# Mutating an antibody Fv against a bacterial DUF3303 protein

The target was a bacterial DUF3303 domain-containing protein: MRLIMKFSIPVVKGNEAVSDGSLKVAFQKMVEQLQPEAAYFHLVDGCRGGTIVFEADEPSQMAVTCEPLFAALNAKIDIQPAISLDELLEKL

The starting binder was an antibody Fv: VH: EVQLVESGGGLVQPGGSLRLSCAASGFTSKKHIMHWVRQAPGKGLEWVSAITVNLGITYYADSVKGRFTISRDNSKNTLYLQMNSLRAEDTAVYYCAREEYPDPPDLRLTMVWGQGTLVTVSS VL: DIQMTQSPSSLSASVGDRVTITCQASQDIHDLLNWYQQKPGKAPKLLIYDADTLQTGVPSRFSGSGSGTDFTFTISSLQPEDIATYYCQQRDIESWTFGQGTKVEIK

Predicted structure:
Amino acid sequence: MRLIMKFSIPVVKGNEAVSDGSLKVAFQKMVEQLQPEAAYFHLVDGCRGGTIVFEADEPSQMAVTCEPLFAALNAKIDIQPAISLDELLEKL
Amino acid sequence: EVQLVESGGGLVQPGGSLRLSCAASGFTSKKHIMHWVRQAPGKGLEWVSAITVNLGITYYADSVKGRFTISRDNSKNTLYLQMNSLRAEDTAVYYCAREEYPDPPDLRLTMVWGQGTLVTVSS
Amino acid sequence: DIQMTQSPSSLSASVGDRVTITCQASQDIHDLLNWYQQKPGKAPKLLIYDADTLQTGVPSRFSGSGSGTDFTFTISSLQPEDIATYYCQQRDIESWTFGQGTKVEIK
Repeated sequence: MRLIMKFSIPVVKGNEAVSDGSLKVAFQKMVEQLQPEAAYFHLVDGCRGGTIVFEADEPSQMAVTCEPLFAALNAKIDIQPAISLDELLEKL
Repeated sequence: EVQLVESGGGLVQPGGSLRLSCAASGFTSKKHIMHWVRQAPGKGLEWVSAITVNLGITYYADSVKGRFTISRDNSKNTLYLQMNSLRAEDTAVYYCAREEYPDPPDLRLTMVWGQGTLVTVSS
Repeated sequence: DIQMTQSPSSLSASVGDRVTITCQASQDIHDLLNWYQQKPGKAPKLLIYDADTLQTGVPSRFSGSGSGTDFTFTISSLQPEDIATYYCQQRDIESWTFGQGTKVEIK
């Protein structure tokens, strides 16, 4: 199942994580674990954030996938399922 | 079980070229990173290069930048290392290695190595 | 470039002894450090990743600790099958660097 994850990091926590280098480490571990097909980093409501597209097999994996970002970065996370254009056209 | 088999090693003159292959089979996860690591005779391990499975981002050790190219053939589950402008100090056993990231709830890393293939750069 | 300094270069111990190997990074690498075991003529085997997490199937006598620049690898009770060379390795997203290795022998 393809998922779109949008996340944001509170400004204060983001400042701390840049200053001590833990933001880079958290992003490295996230990319390694998710092996995304797309990853873009951008502002979300004025906070550091991003949009990550990756595959997961089951809905319960969303909770476990988010825990490192919650713990390391106090991230706010929204996840939704998605399908490609080709997948949509096959179902219509 | 995951298996990695390297091939393409051999004797080559300085300034020559060689292409290494690493065929992967039996893997349980599509989420992985592939690496080349080398070990000169009687020496320690030296990382050479890496490639990510989906984004395809490549990384190189400074000692090989501009001379070596890592690539994959997705249809054959095969990793390549194109080695150009070879030098005597490139003489080593070359290993491929696969970092696998299982799907949750198992978040543990698994690592698999091939048997290695010998590259000798000598006149 | 991150330099990894591993100590000692070799050691001898008796079966049942506690063995300790240290690794020092030239800059802060947080917990991005792995430990490998390599037996003669064989490929390396990952024992510990991210400083302190045991790889699946690795005996509990192996452990790791540390963060930042100073890391420790411990075998709580040395066994005959633990004779090998051990390497630390930093794993920054852009590159890996291995320590020089520690050869472990039985007295």

Binder residues carry H: (heavy chain) or L: (light chain), target residues have no prefix, and numbering runs sequentially along each chain. All structures and outcomes were computed, not measured by experiment.

The site comprised a helical stretch from D20 to L34, the adjoining loop and strand from Q35 to A39, and a patch from E55 to V64. The light chain initially faced the helical stretch, while the heavy chain covered its far end and the other two regions. Each round mutated the working design, the best one found up to that point.

## Round 1: H:K31V

H:K31, in CDR-H1, lay against L34 and Q35 and hydrogen-bonded to the backbone of E55. With valine there, predicted affinity fell far below that of the starting design, which was retained. The variant could not be placed reliably on the target. A short, nonpolar side chain probably could not replace lysine's reach and hydrogen bond.

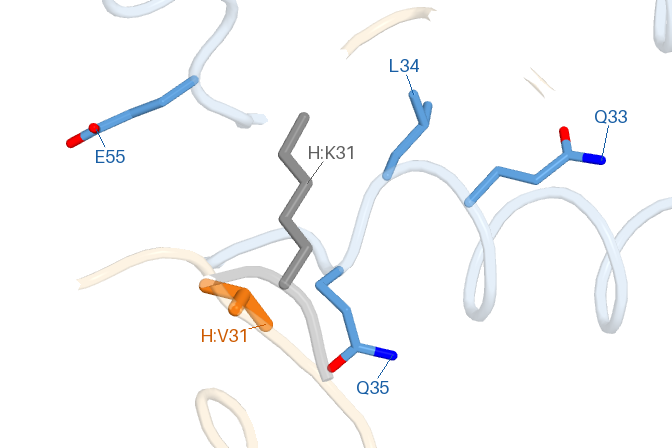
H:K31V near Q33, L34, Q35 and E55, with the old side chain gray, the new one orange and target residues blue. In every panel, a dashed line is a polar contact in that particular model; the text counts only contacts that most of the models share.

## Round 2: H:T52I/H:E99Q

H:T52 in CDR-H2 only grazed Q35, and H:E99 in CDR-H3 had no consistent partner. The variant was predicted to be a stronger binder and became the working design.

H:I52 rested against V31, and H:Q99 hydrogen-bonded to E32. H:L55 also reached A38 and L:E94 formed a salt bridge with K24, although H:V53 left Q35. Both mutations made chemical sense: isoleucine offered a hydrophobic partner to a valine, and glutamine could donate a hydrogen bond to an acid that glutamate would repel. Their shares of the gain were not separated.

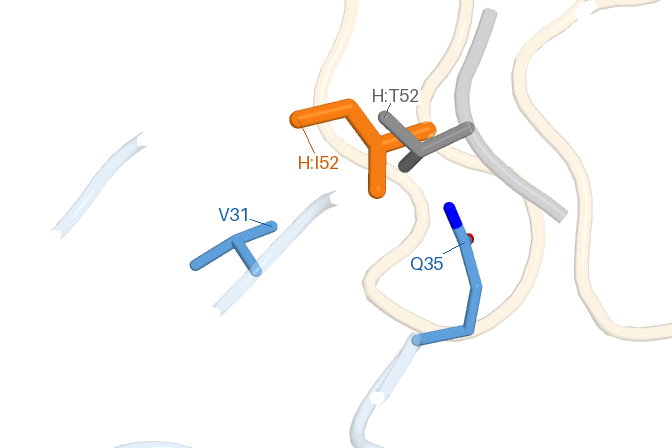
H:T52I beside V31 and Q35.

## Round 3: L:L32F/L:I93V

L:L32 in CDR-L1 touched V25, while L:I93 in CDR-L3 lay against Q28 and V31 and made a backbone hydrogen bond to Q28. Of the two designs, the working design was the better predicted binder by far, and it stayed.

No dependable model of the complex emerged. Phenylalanine may have crowded the helix, or valine may have fallen short of it.

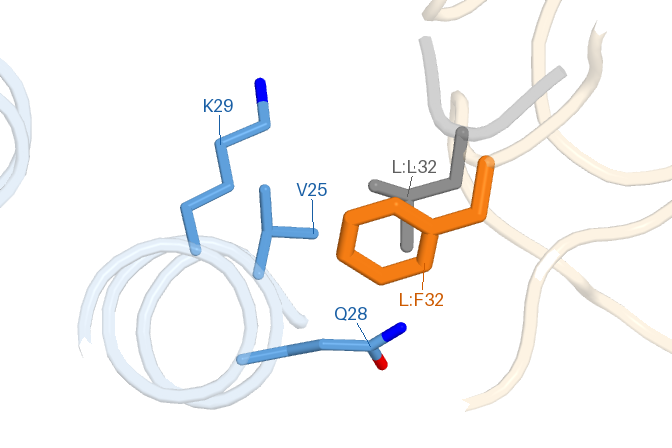
L:L32F beside V25, Q28 and K29.

## Round 4: H:H32G/H:L55D

H:H32 in CDR-H1 hydrogen-bonded to Q35 through its backbone, and H:L55 in CDR-H2 covered P36 and A38. The mutant was expected to bind much less avidly than the working design and was discarded.

H:G32 kept the backbone bond, but H:D55 found no lasting partner. H:I52 lost V31, while L:H30 gained S22. Aspartate was probably a poor match for a nonpolar patch beside the acidic E37, though glycine may also have loosened CDR-H1.

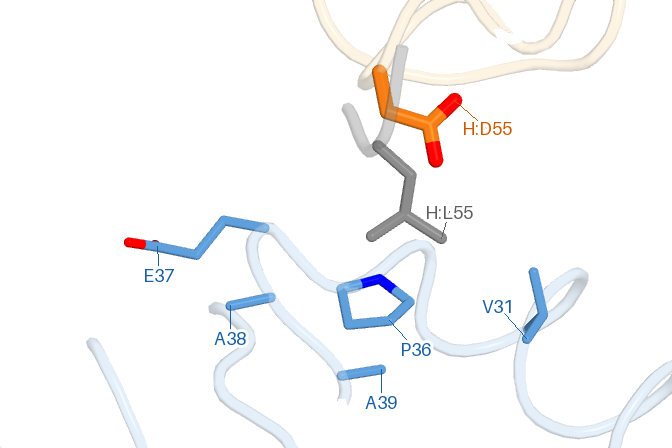
H:L55D with V31, P36, E37, A38 and A39.

## Round 5: H:P104Q

H:P104, in CDR-H3, sat against Q61 and made a backbone hydrogen bond to it. With glutamine, predicted affinity was neither appreciably raised nor lowered, so the working design stood.

H:Q104 merely brushed Q61, while H:L107 picked up Q33. Either the proline's contacts were worth little or the new contact offset their loss.

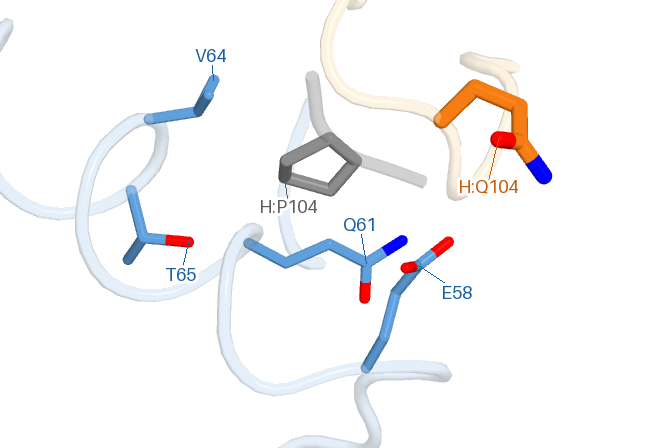
H:P104Q with E58, Q61, V64 and T65.

## Round 6: H:Y101N/L:I93R

H:Y101 in CDR-H3 leaned on E32 and Q33, and L:I93 still held Q28 and V31. This variant was predicted to be a far weaker binder than the working design and was dropped.

H:N101 scarcely reached either former partner. L:R93 gave up Q28 and V31 and lay against K24, bringing positive charges together. H:N54 gained a contact with Q35. Repulsion and lost packing were both plausible causes of the decline.

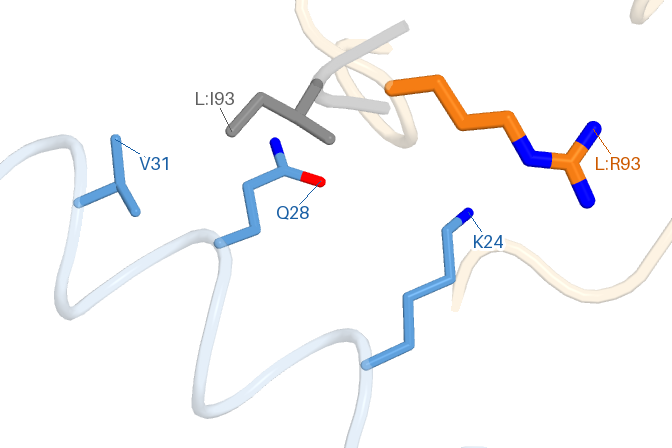
L:I93R with K24, Q28 and V31.

## Round 7: H:L107G

H:L107, in CDR-H3, made a hydrophobic contact with V64. Between the working design and the glycine variant, the calculations favored the variant, which was carried forward.

H:G107 gave up V64 and formed a backbone hydrogen bond to Q33. Removing the side chain probably let the loop approach more closely or adopt a shape that leucine disfavored. A well-placed backbone could evidently be worth more than a hydrophobic contact.

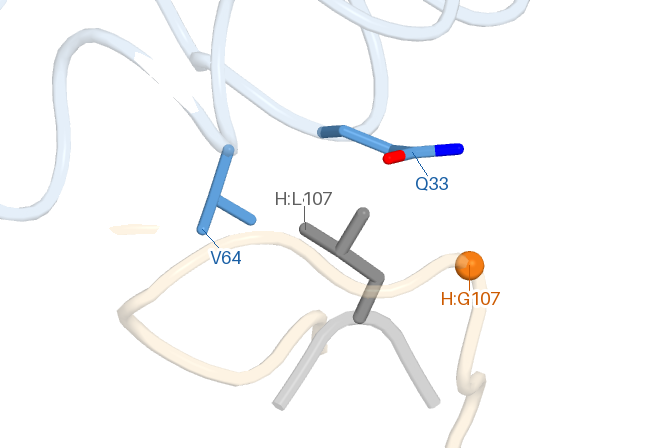
H:L107G with Q33 and V64.

## Round 8: H:Y101V/H:P105E

In CDR-H3, H:Y101 now hydrogen-bonded to E32 besides touching E32 and Q33, and H:P105 rested on Q33. The mutant was expected to bind more avidly and became the working design.

H:V101 kept only Q33, while H:E105 hydrogen-bonded to S60. H:K31 settled against E55, H:N54 met P36 and E37, and H:D103 was no longer near the similarly charged D57. These scattered changes suggested that the heavy chain had reseated itself, though neither mutation could be credited alone.

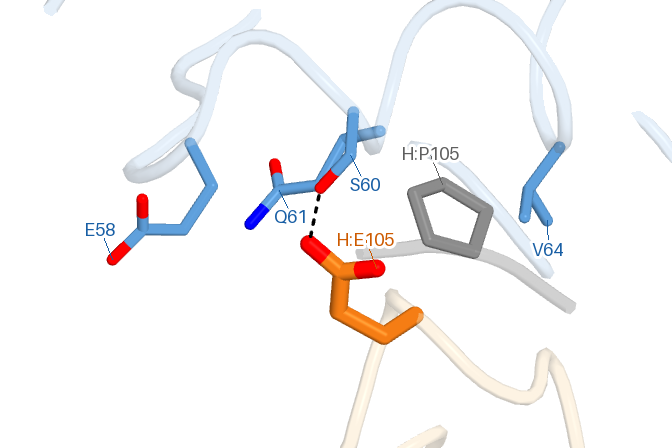
H:P105E with E58, S60, Q61 and V64, the old binder laid onto the new pose.

## Round 9: H:P104A

By this stage H:P104 touched Q61 without its earlier hydrogen bond. Replacing it with alanine left predicted affinity about level, and the working design kept its proline.

H:A104 still met Q61, although H:K31 lost its packing against E55. As with glutamine, the result suggested that the proline ring was not essential.

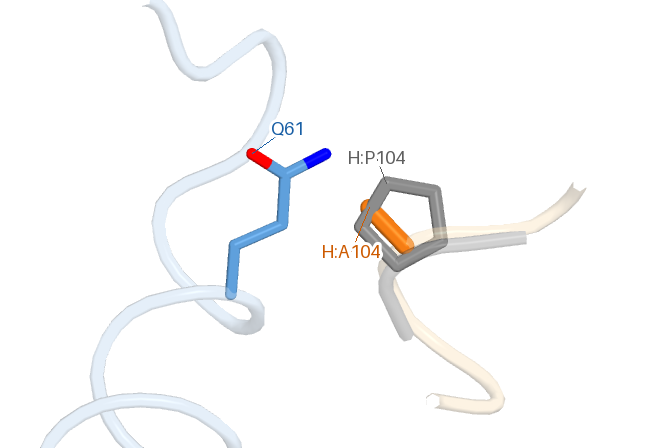
H:P104A beside Q61.

## Round 10: H:K31D/L:L32P

H:K31 lay along Q35 and E55 and bonded to the E55 backbone, while L:L32 covered V25 and Q28. The variant was a much weaker predicted binder than the working design and was set aside.

Its position on the target was uncertain. Aspartate would have put a negative charge near E55 and removed a hydrogen-bond donor, and proline could have distorted CDR-L1. Either might have sufficed.

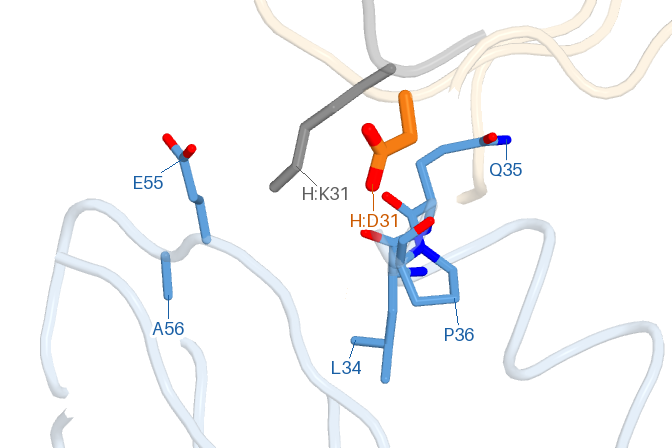
H:K31D with L34, Q35, P36, E55 and A56, the variant laid onto the earlier design's pose.

## Round 11: H:E105Q

H:E105 hydrogen-bonded to S60, and glutamine preserved its shape while removing its charge. Of the two designs, the working design was predicted to bind better, so glutamate remained.

H:Q105 still bonded to S60, so the contacts did not explain the loss. A charged carboxylate may simply have accepted the serine's hydrogen bond more strongly than an amide.

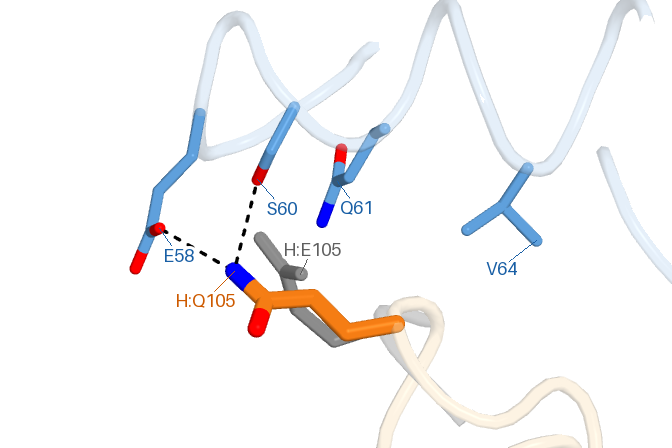
H:E105Q with E58, S60, Q61 and V64.

## Round 12: L:R91K/L:D92Y

In CDR-L3, L:R91 formed a salt bridge with E32 and a backbone hydrogen bond to Q28, while L:D92 paired with K24. The mutant was expected to bind far less avidly, leaving the working design in place.

L:K91 kept the salt bridge but lost the bond to Q28, and L:Y92 lay against K24 without complementing its charge. L:D50 in CDR-L2 lost its salt bridge with K29 and sat near the acidic E32, and L:I93 lost V31. Together the mutations appeared to disturb the charge network along the helix.

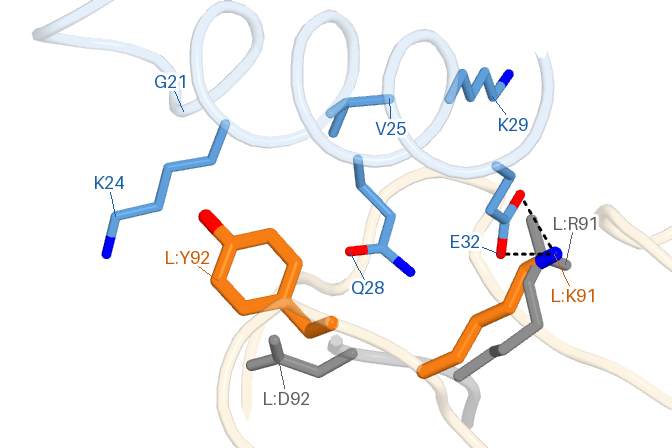
L:R91K and L:D92Y with G21, K24, V25, Q28, K29 and E32.

## Round 13: H:I33L/L:D31N

H:I33 in CDR-H1 only skimmed E32 and Q35, whereas L:D31 in CDR-L1 formed a salt bridge with K29. The mutations sharply lowered predicted affinity relative to the working design and were not kept.

H:L33 remained marginal, and L:N31 made only glancing contact with V25 and K29. H:E105 also lost S60, and L:H30 lost S22. The missing salt bridge was the likeliest cause, although it was not tested alone.

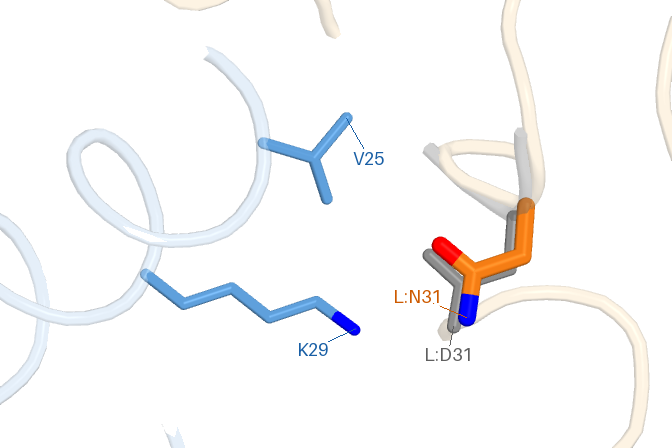
L:D31N beside V25 and K29.

## Round 14: L:H30W/L:E94W

L:H30 in CDR-L1 hydrogen-bonded to the D20 backbone and touched G21, S22 and V25. L:E94 in CDR-L3 paired with K24. The variant was predicted to be a weaker binder than the working design, which stood.

L:W30 kept the D20 bond and traded S22 for K24. L:W94 gave up the salt bridge, spread over Q28, V31 and E32, and hydrogen-bonded to E32. Meanwhile H:Q99 lost E32, and L:I93 shifted its packing from Q28 and V31 to K24. The new bulk seemed largely to displace existing interactions.

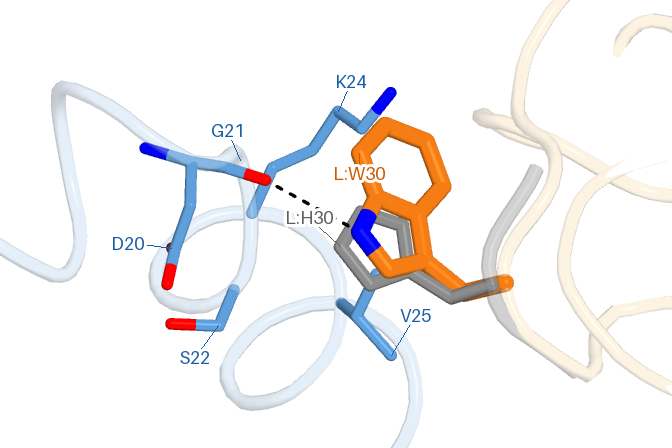
L:H30W with D20, G21, S22, K24 and V25.

## Round 15: H:E105N/H:L109M

H:E105 held its bond to S60, while H:L109, also in CDR-H3, lightly touched E32 and Q33. The working design was by far the better predicted binder of the two and was retained.

H:N105 lost S60 and only grazed Q61 and V64, and H:M109 had no stable contact. Packing of H:K31 against E55 and of H:N54 against P36 and E37 also disappeared. Asparagine, neutral like glutamine but shorter, probably could not reach S60, though methionine may have contributed to the loss.

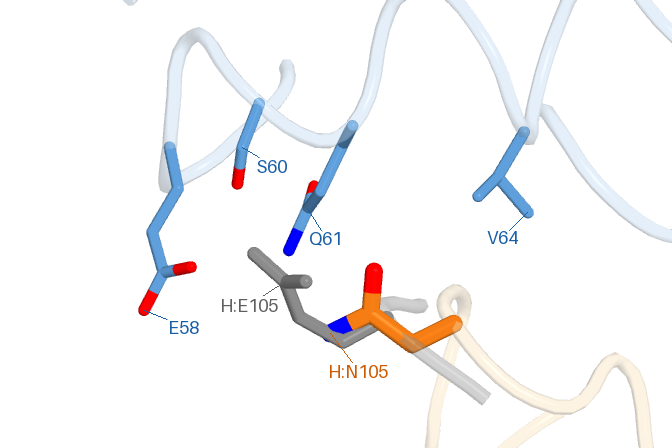
H:E105N with E58, S60, Q61 and V64.

## Round 16: H:I33L/H:P104V

H:I33 lay at the fringe of E32 and Q35, and H:P104 rested on Q61. The mutant was expected to bind less avidly than the working design and was not adopted.

H:L33 now pressed against E32 and H:E105 gained V64, but H:V104 only brushed Q33, Q61 and V64, and H:N54 lost P36 and E37. Since glutamine and alanine had been tolerated at H:104, either valine's branching or the leucine at H:33 may have been responsible.

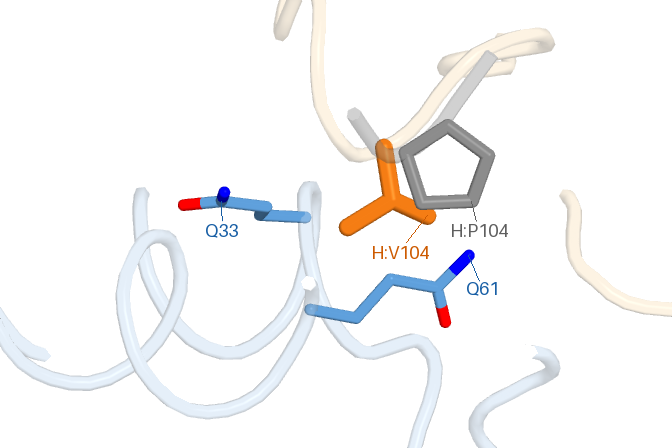
H:P104V with Q33 and Q61.

## The final design

The best design came from round 8 and carried H:T52I/H:E99Q/H:Y101V/H:P105E/H:L107G, with the light chain unchanged. It was predicted to bind far better than the start, and its interface was modelled with confidence.

Its sequence was: VH: EVQLVESGGGLVQPGGSLRLSCAASGFTSKKHIMHWVRQAPGKGLEWVSAIIVNLGITYYADSVKGRFTISRDNSKNTLYLQMNSLRAEDTAVYYCARQEVPDPEDGRLTMVWGQGTLVTVSS VL: DIQMTQSPSSLSASVGDRVTITCQASQDIHDLLNWYQQKPGKAPKLLIYDADTLQTGVPSRFSGSGSGTDFTFTISSLQPEDIATYYCQQRDIESWTFGQGTKVEIK

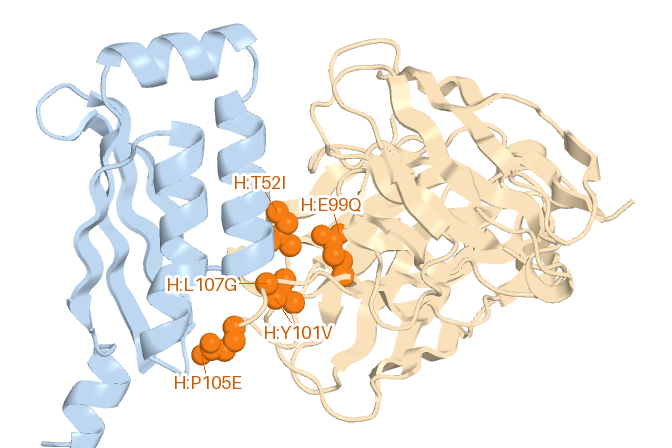
The whole final complex, with the target pale blue, the binder pale orange and side chains that differ from the start as orange spheres.

## What this target wants from a binder

Along the helix, the predictions favored complementary charges: L:D92 and L:E94 for K24, L:D31 and L:D50 for K29, and L:R91 for E32, with neutral H:Q99 also bonding to E32. L:H30 held the D20 backbone. Medium-sized aliphatic residues suited the nonpolar spots, with L:L32 at V25, L:I93 and H:I52 at V31, and H:L55 at P36 and A38.

Beyond the helix, they favored a long hydrogen-bond donor, H:K31, for the E55 backbone, and H:N54 for the Q35 backbone. CDR-H3 did best with H:V101 and the H:G107 backbone against Q33, and a glutamate at H:105 reaching S60. H:104 accepted proline, alanine or glutamine.

The predictions argued against shortening H:K31, neutralizing H:E105 or the acids facing the target's lysines, placing a positive charge near K24 or an acid on the P36 and A38 patch, and crowding the helix with aromatic rings. Only H:K31V and H:E105Q demonstrated such losses singly, so the other warnings rested on paired mutations and were less certain.